The target is the U-box domain of U-box domain-containing protein 54 from Arabidopsis thaliana. Its site comprises a helix rich in charged residues and the surrounding loops, and the binder is an antibody Fv. Every structure and outcome described here is computed, not measured.

Target sequence: PRLEDFKCPISMEIMRDPHVAADGFTYEAEEFRKWLRSGGRTSPKTNKPLENHNLVPNHTLRIIIKDWLEKNPNY

Starting design: VH: QVQLVQSGAEVKKPGSSVKVSCKASGGTSSNLEISWVRQAPGQGLEYLGEVDTAIDLINYNKKFKGRVTITADKSTSTAYMELSSLRSEDTAVYYCARFDTVDSPYDPPGVYWGQGTMVTVSS VL: DVVMTQSPLSLPVTLGQPASISCRSSQSLQPPHGMNPLNWFQQRPGQSPRRLIYKASDRASGVPDRFSGSGSGTDFTLKISRVEAEDVGVYYCMQIMSSEDTFGQGTKLEIK

Predicted structure:
């Protein structure tokens, strides 16, 4: 995975708590919830309507990101 | 329809703590999202923090330097805000507010406010 | 730290005339897709606040069309095209997208 795959599409910062949304893309959980609270009702990636607002933890990506950060402590 | 009902007014001594409850009812979501805001007499609105049980998140306004503790109990649909080391400047009406969980993708977002809890800090 | 600065802080207006309130944020946070996380709240005397505008320009449910919001980046405006007696109260801007959501100081609208 490339560094860009670790970044939240909303904040453009490395995710600490990645979650998958209804559009199939992964976001920082807090950023996606803030998107909804600010009135966002479309995919931040595609601008198409979201079928639901549920989030599912992406445990595998969280582990990969955590391991990368440990190997890159100055990032 | 979502309703937020807060605990009653309190009179406290400086140095003590106060815990305000906010019970949500009328919604369809099992998750609880509550923001806390206060308003001193004749003053503006001030954000204290928030809880979002859907993602196990608690955020605080760092201006309060750890004096605020926010918790939630999903089984009773109740959020709590505790403010410690009270000072006279903490005299205010404390509001809870729910930015709608936005569980319906077709509805505009809503914001619901509790009735407010007056906390008076006096010696 | 995000600071929201409103002007004016006191706004006396003649019934039926327009009113305009400015809000400036100390930091610009523009998420992708141009969504602005700026809200406007109205607090009538003796009542809890209610949201008027979200996403800088979208009216909340039940808000009359005489209210409009505009702006992006750091500069935002709430306008009331024709002030009515029921519009008396204090108006606050608030930015949601920061980890330290903050309100402006408030603008007190009065009928002169």
């Amino acid at each position: 995975p490339r560094l860009e795959d670790f970044k939240c599409p909303i904040s453009m910062e490395i995710m600490r708590d990645p979650h998958v949304a209804a559009d199939g893309f992964t976001y920082e959980a807090e950023e996606f919830r803030k998107w909804l609270r600010s009135g966002g009702r479309t995919s931040p990636k595609t601008n198409k309507p979201l079928e639901n607002h549920n989030l599912v933890p992406n445990h595998t990506l969280r582990i990969i990101i955590k391991d990368w950060l440990e190997k890159n402590p100055n990032y | 329809q979502v309703q937020l009902v807060q605990s009653g007014a309190e009179v406290k001594k400086p140095g003590s703590s106060v815990k305000v409850s906010c019970k949500a009812s009328g919604g369809t979501s099992s998750n609880l999202e509550i923001s806390w805001v206060r308003q001193a007499p004749g003053q503006g609105l001030e954000y204290l923090g928030e809880v979002d049980t859907a993602i196990d998140l608690i955020n605080y306004n760092k201006k309060f330097k750890g004096r605020v503790t926010i918790t939630a109990d999903k089984s009773t649909s109740t959020a709590y805000m505790e403010l410690s080391s009270l000072r006279s400047e903490d005299t205010a009406v404390y509001y809870c507010a729910r930015f709608d969980t936005v569980d319906s993708p077709y509805d505009p977002p809503g914001v619901y406010w509790g009735q407010g809890t007056m906390v008076t800090v006096s010696s | 730290d995000v600071v929201m600065t409103q002007s004016p802080l006191s706004l006396p207006v003649t019934l039926g005339q327009p009113a305009s309130i400015s809000c400036r944020s100390s930091q610009s946070l523009q998420p992708p897709h141009g969504m602005n996380p700026l809200n406007w709240f109205q607090q009538r005397p003796g009542q809890s606040p209610r949201r008027l505008i979200y996403k800088a320009s979208d009216r909340a449910s039940g808000v009359p069309d005489r209210f409009s919001g505009s702006g992006s980046g750091t500069d935002f405006t709430l306008k009331i095209s024709r002030v009515e007696a029921e519009d008396v109260g204090v108006y606050y801007c608030m930015q949601i997208m920061s980890s330290e959501d903050t309100f402006g100081q408030g603008t007190k609208l009065e009928i002169k």

Heavy- and light-chain residues carry the prefixes H: and L:, target residues carry none, and numbering is sequential along each chain. Initially, H:E33, H:E50 and H:D52 form salt bridges with the arginine pair R33 and R37, while CDR-L1 lies against I10, W35 and P44.

The first mutant, H:D107Q + L:P37Y, replaces a CDR-H3 aspartate that grazes R41 and a CDR-L1 proline that just reaches S38. It ranks higher than the start, and both replacements are carried forward. H:Q107 remains marginal, whereas L:Y37 rests against K34, W35 and S38. The tyrosine plausibly fills space beside the helix, although neither replacement is tested alone.

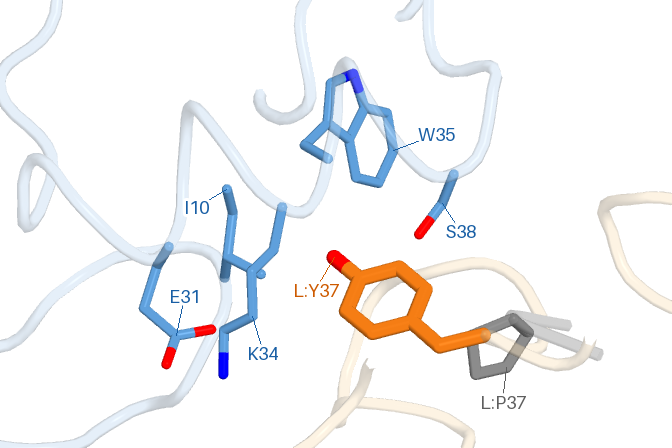
L:P37Y near K34, W35 and S38, with the old side chain in gray, the new one in orange and target residues in blue. These views use one predicted model apiece and draw its polar contacts as dashes; some don't hold up in repeat predictions, and the text doesn't count them.

H:P105L + L:Y54R alters a proline at the fringe of L50, E51 and H53 and a framework tyrosine lying against G39. The predicted effect is negative, and the pair is dropped. H:L105 has no stable contact; L:R54 still meets G39, but L:K55 loses its hydrogen bond to that residue's backbone. Added positive charge beside L:K55 may be unfavorable, though the leucine could also contribute.

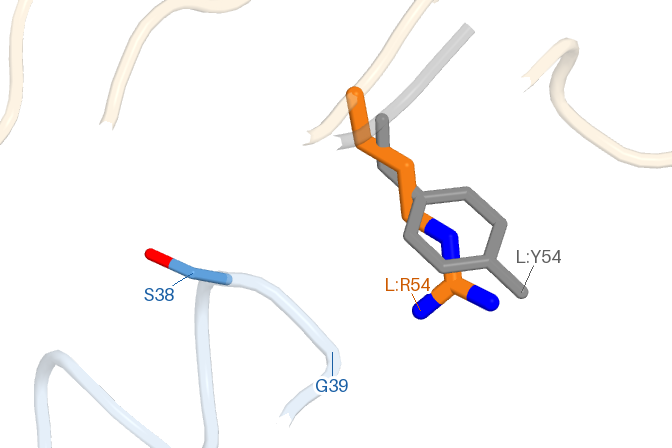
L:Y54R beside S38 and G39.

H:P105A changes the same peripheral proline alone. It is predicted to be neutral and is not kept. Alanine makes no lasting contact, and the L:K55 hydrogen bond again disappears, suggesting that these losses alone do not explain the preceding result.

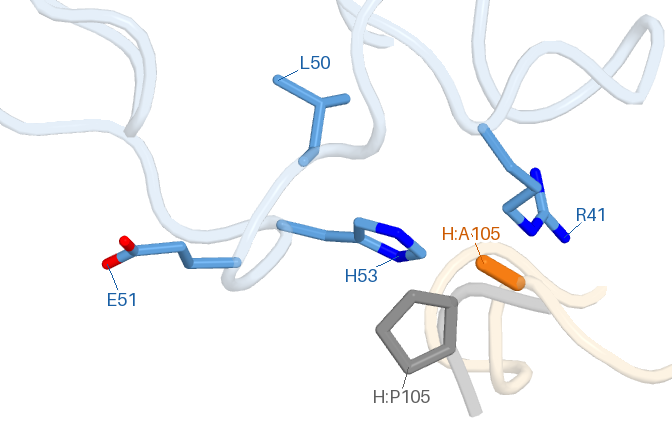
H:P105A with R41, L50, E51 and H53.

In L:Y37M + L:M97F, the outgoing tyrosine covers K34, W35 and S38, and the outgoing methionine has a backbone hydrogen bond with K34. The mutant ranks level with the best design so far, which stands. L:M37 covers the same residues as tyrosine, while L:F97 only brushes the target. Either large side chain may therefore serve at light-chain position 37, although contacts gained and lost elsewhere could conceal opposing effects.

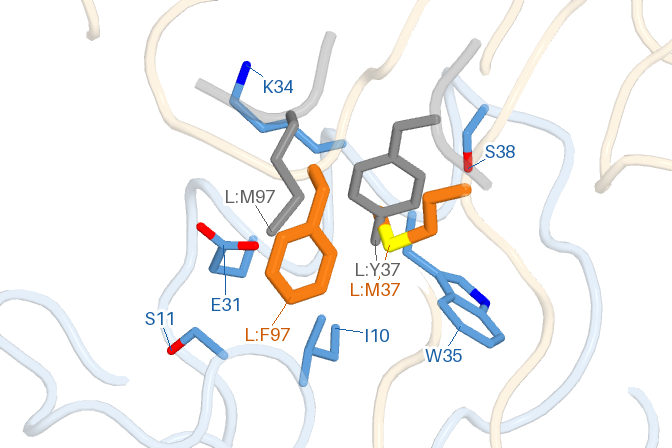
L:Y37M + L:M97F among I10, S11, E31, K34, W35 and S38.

H:Y106L replaces a CDR-H3 tyrosine with no persistent target contact. Predicted binding is essentially unchanged, so tyrosine stays. Leucine finds no partner either, as expected of a position outside the interface.

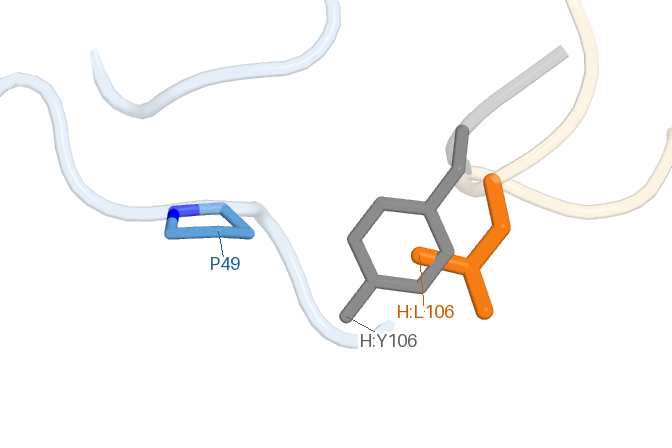
H:Y106L with P49.

H:D100S concerns an aspartate linked to R41 by a backbone hydrogen bond. The predicted effect is neutral, and aspartate is retained. Serine has no stable target contact, which implies that the bond contributes little.

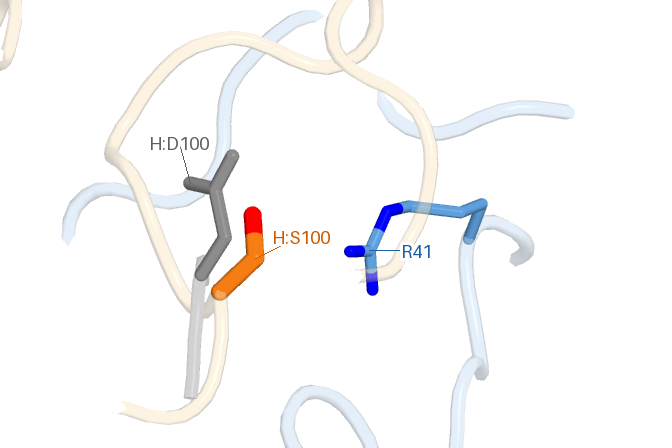
H:D100S with R41.

H:F99W enlarges a CDR-H3 aromatic residue that lies against R37. This replacement is predicted to strengthen binding and joins the best design so far. Tryptophan keeps the R37 contact; elsewhere, L:H33 gains a hydrogen bond to the P9 backbone, while those from H:D100 to R41 and L:K55 to G39 are lost. The broader ring probably offers arginine a better surface for packing and cation–π interaction.

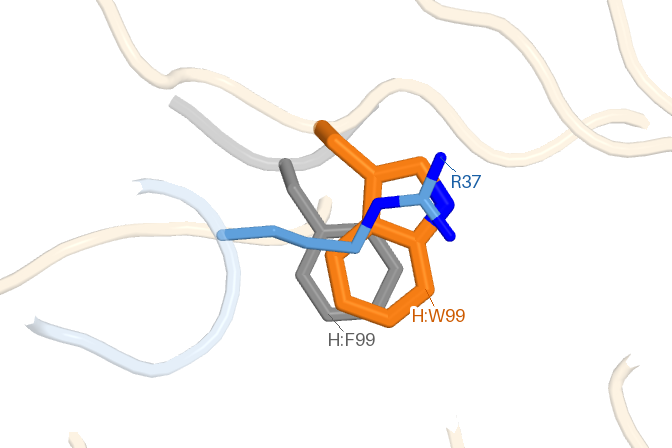
H:F99W against R37.

L:P31R exchanges a CDR-L1 proline in contact with I10. The mutant ranks higher and becomes the best design so far. Arginine preserves the I10 contact and adds a salt bridge with E31, while H:E50 gains one with K34. The likely advantage is a side chain that suits both neighbors, with an aliphatic stem for isoleucine and a positive tip for glutamate.

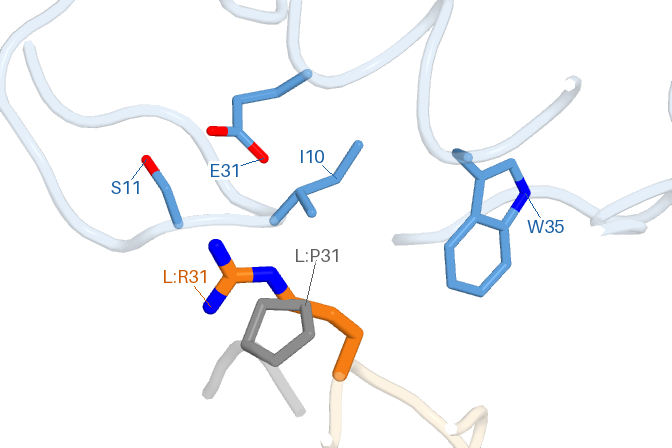
L:P31R with I10, S11, E31 and W35.

H:D103N removes the charge from a residue that skims N52 and H53. It leaves the ranking about the same and is not adopted. Asparagine does settle against H53, with hydrogen bonds that include one to its backbone. Such bonds at the interface edge may merely replace bonds to water.

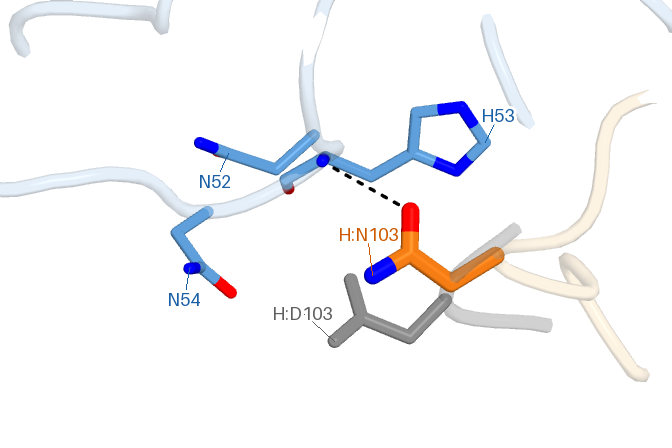
H:D103N near N52, H53 and N54.

L:P32L replaces a proline resting on I10 and W35. The replacement is predicted to be neutral, and proline remains. Leucine keeps both contacts and reaches P44, but L:R31 leaves I10 and the salt bridge between H:E50 and K34 is lost. These changes may roughly cancel.

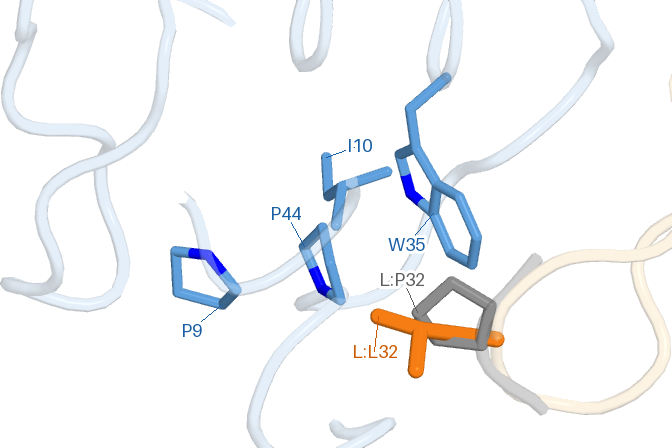
L:P32L with P9, I10, W35 and P44.

H:I55F puts a ring in place of the CDR-H2 isoleucine seated against A29, E30 and R33. It ranks far lower and is discarded. Phenylalanine contacts R33 and L55, giving up A29 and E30, and H:E50 trades K34 for R33. The ring seems to fit poorly in the isoleucine's space, disturbing the neighboring charge pairs.

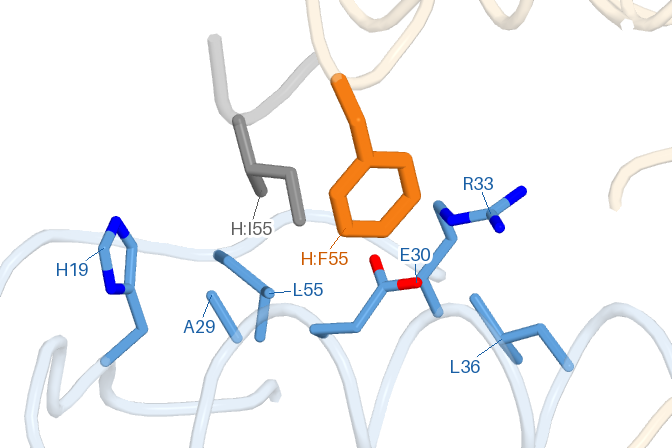
H:I55F with A29, E30, R33 and L55.

H:S104N modifies a serine in glancing contact with R41. No appreciable change in binding is predicted, and serine is kept. Asparagine only grazes H53, so neither residue appears to contribute much.

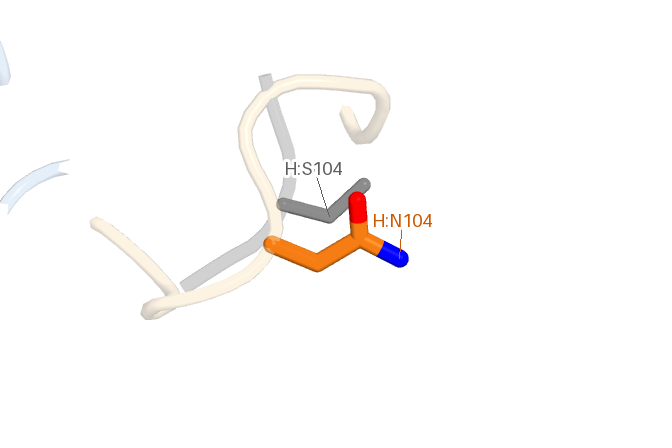
H:S104N, with no target residue close enough to be drawn.

H:W99K + H:D103N changes the tryptophan on R37 together with the aspartate bordering N52 and H53. The pair is predicted to be strongly deleterious and is set aside. H:K99 still lies against R37, while H:N103 scarcely reaches H53 and N54. Because H:D103N alone is neutral, lysine is the probable cause: it removes the aromatic face and places a positive charge beside arginine.

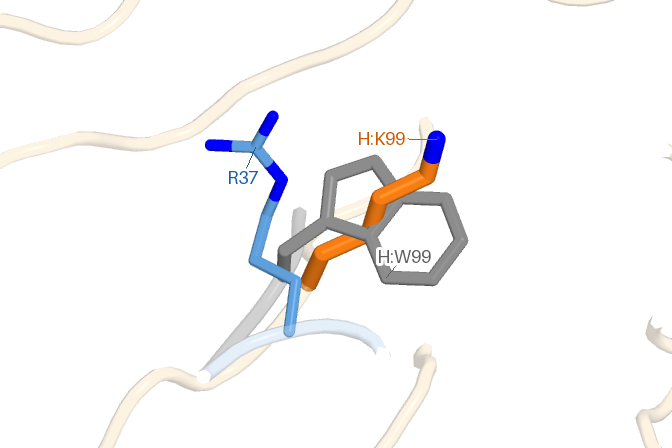
H:W99K against R37.

H:D52W + H:D103Y replaces two aspartates, the former salt-bridged to R33 and the latter loosely adjoining N52 and H53. This mutant is predicted to weaken binding greatly and is not retained. H:W52 meets R33 and L55, and H:Y103 meets R41 and H53, but H:I55 leaves E30 and H:E50 again trades K34 for R33. The new packing probably cannot repay the lost charge pair and the rearrangement, although the two replacements' effects cannot be separated.

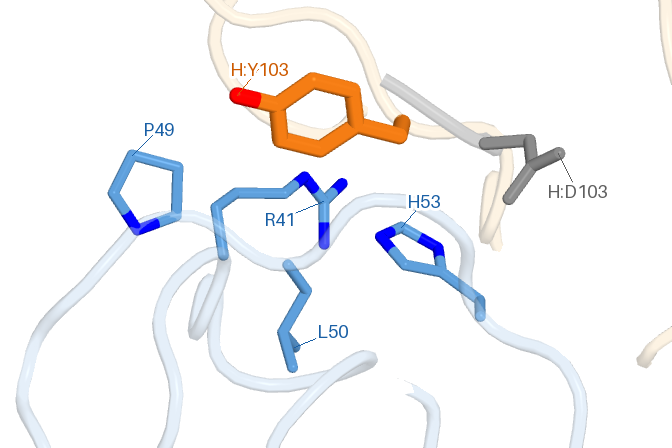
H:D103Y with R41, P49, L50 and H53, the old binder superimposed on the new pose.

H:I55E + H:D103E introduces glutamate for both the isoleucine on A29, E30 and R33 and the aspartate near N52 and H53. The predicted effect is strongly negative, and the best design so far stands. H:E55 loses the helix contacts and sits near the like-charged D17, while H:E103 stays marginal. Lost packing and repulsion at heavy-chain position 55 are the likelier explanation, though that replacement is not isolated.

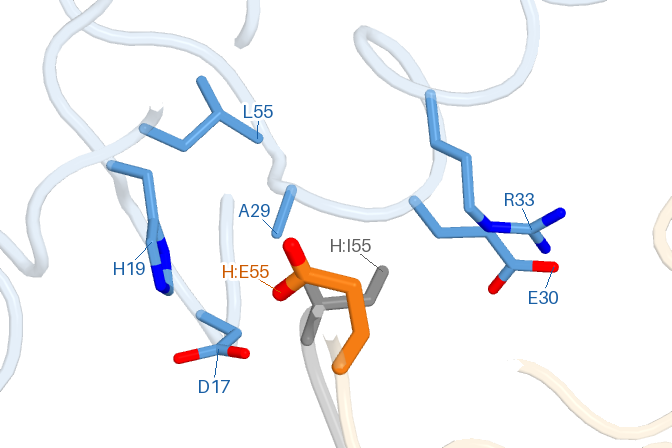
H:I55E with D17, H19, A29, E30, R33 and L55.

The best design overall is H:F99W + H:D107Q + L:P31R + L:P37Y. It ranks far higher than the start, and its interface is predicted with confidence.

Final design: VH: QVQLVQSGAEVKKPGSSVKVSCKASGGTSSNLEISWVRQAPGQGLEYLGEVDTAIDLINYNKKFKGRVTITADKSTSTAYMELSSLRSEDTAVYYCARWDTVDSPYQPPGVYWGQGTMVTVSS VL: DVVMTQSPLSLPVTLGQPASISCRSSQSLQRPHGMNYLNWFQQRPGQSPRRLIYKASDRASGVPDRFSGSGSGTDFTLKISRVEAEDVGVYYCMQIMSSEDTFGQGTKLEIK

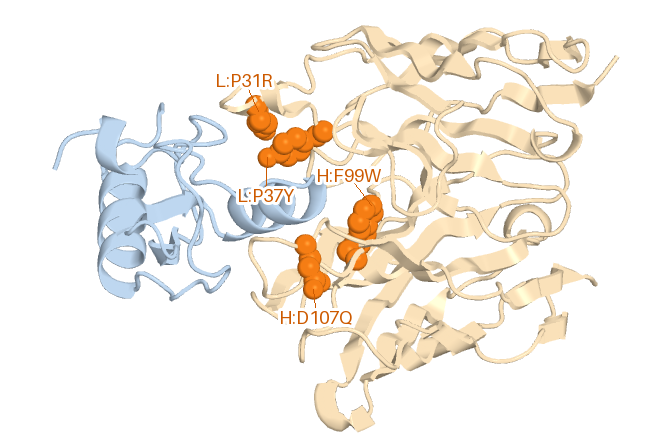
The final complex, with the target in pale blue, the binder in pale orange and side chains that differ from the start as orange spheres.

Against this target, the predictions favor a binder that matches the helix's charges and packs closely around them. Acidic side chains at H:E33, H:E50, H:D52 and L:D101 engage the basic cluster of R33, K34 and R37, while the long, basic L:R31 pairs with E31. The preferred packing comes from a broad aromatic ring, H:W99, on R37; a branched aliphatic residue, H:I55, on A29, E30 and R33; and a large side chain, L:Y37 or possibly methionine, across K34, W35 and S38.

Single replacements at H:D100 and from H:D103 to H:Y106 bring no predicted gain, even when they add hydrogen bonds. The predictions disfavor phenylalanine in place of H:I55 and, on the evidence of paired replacements, glutamate there, lysine in place of H:W99, a bulky ring in place of H:D52 and perhaps arginine in place of L:Y54.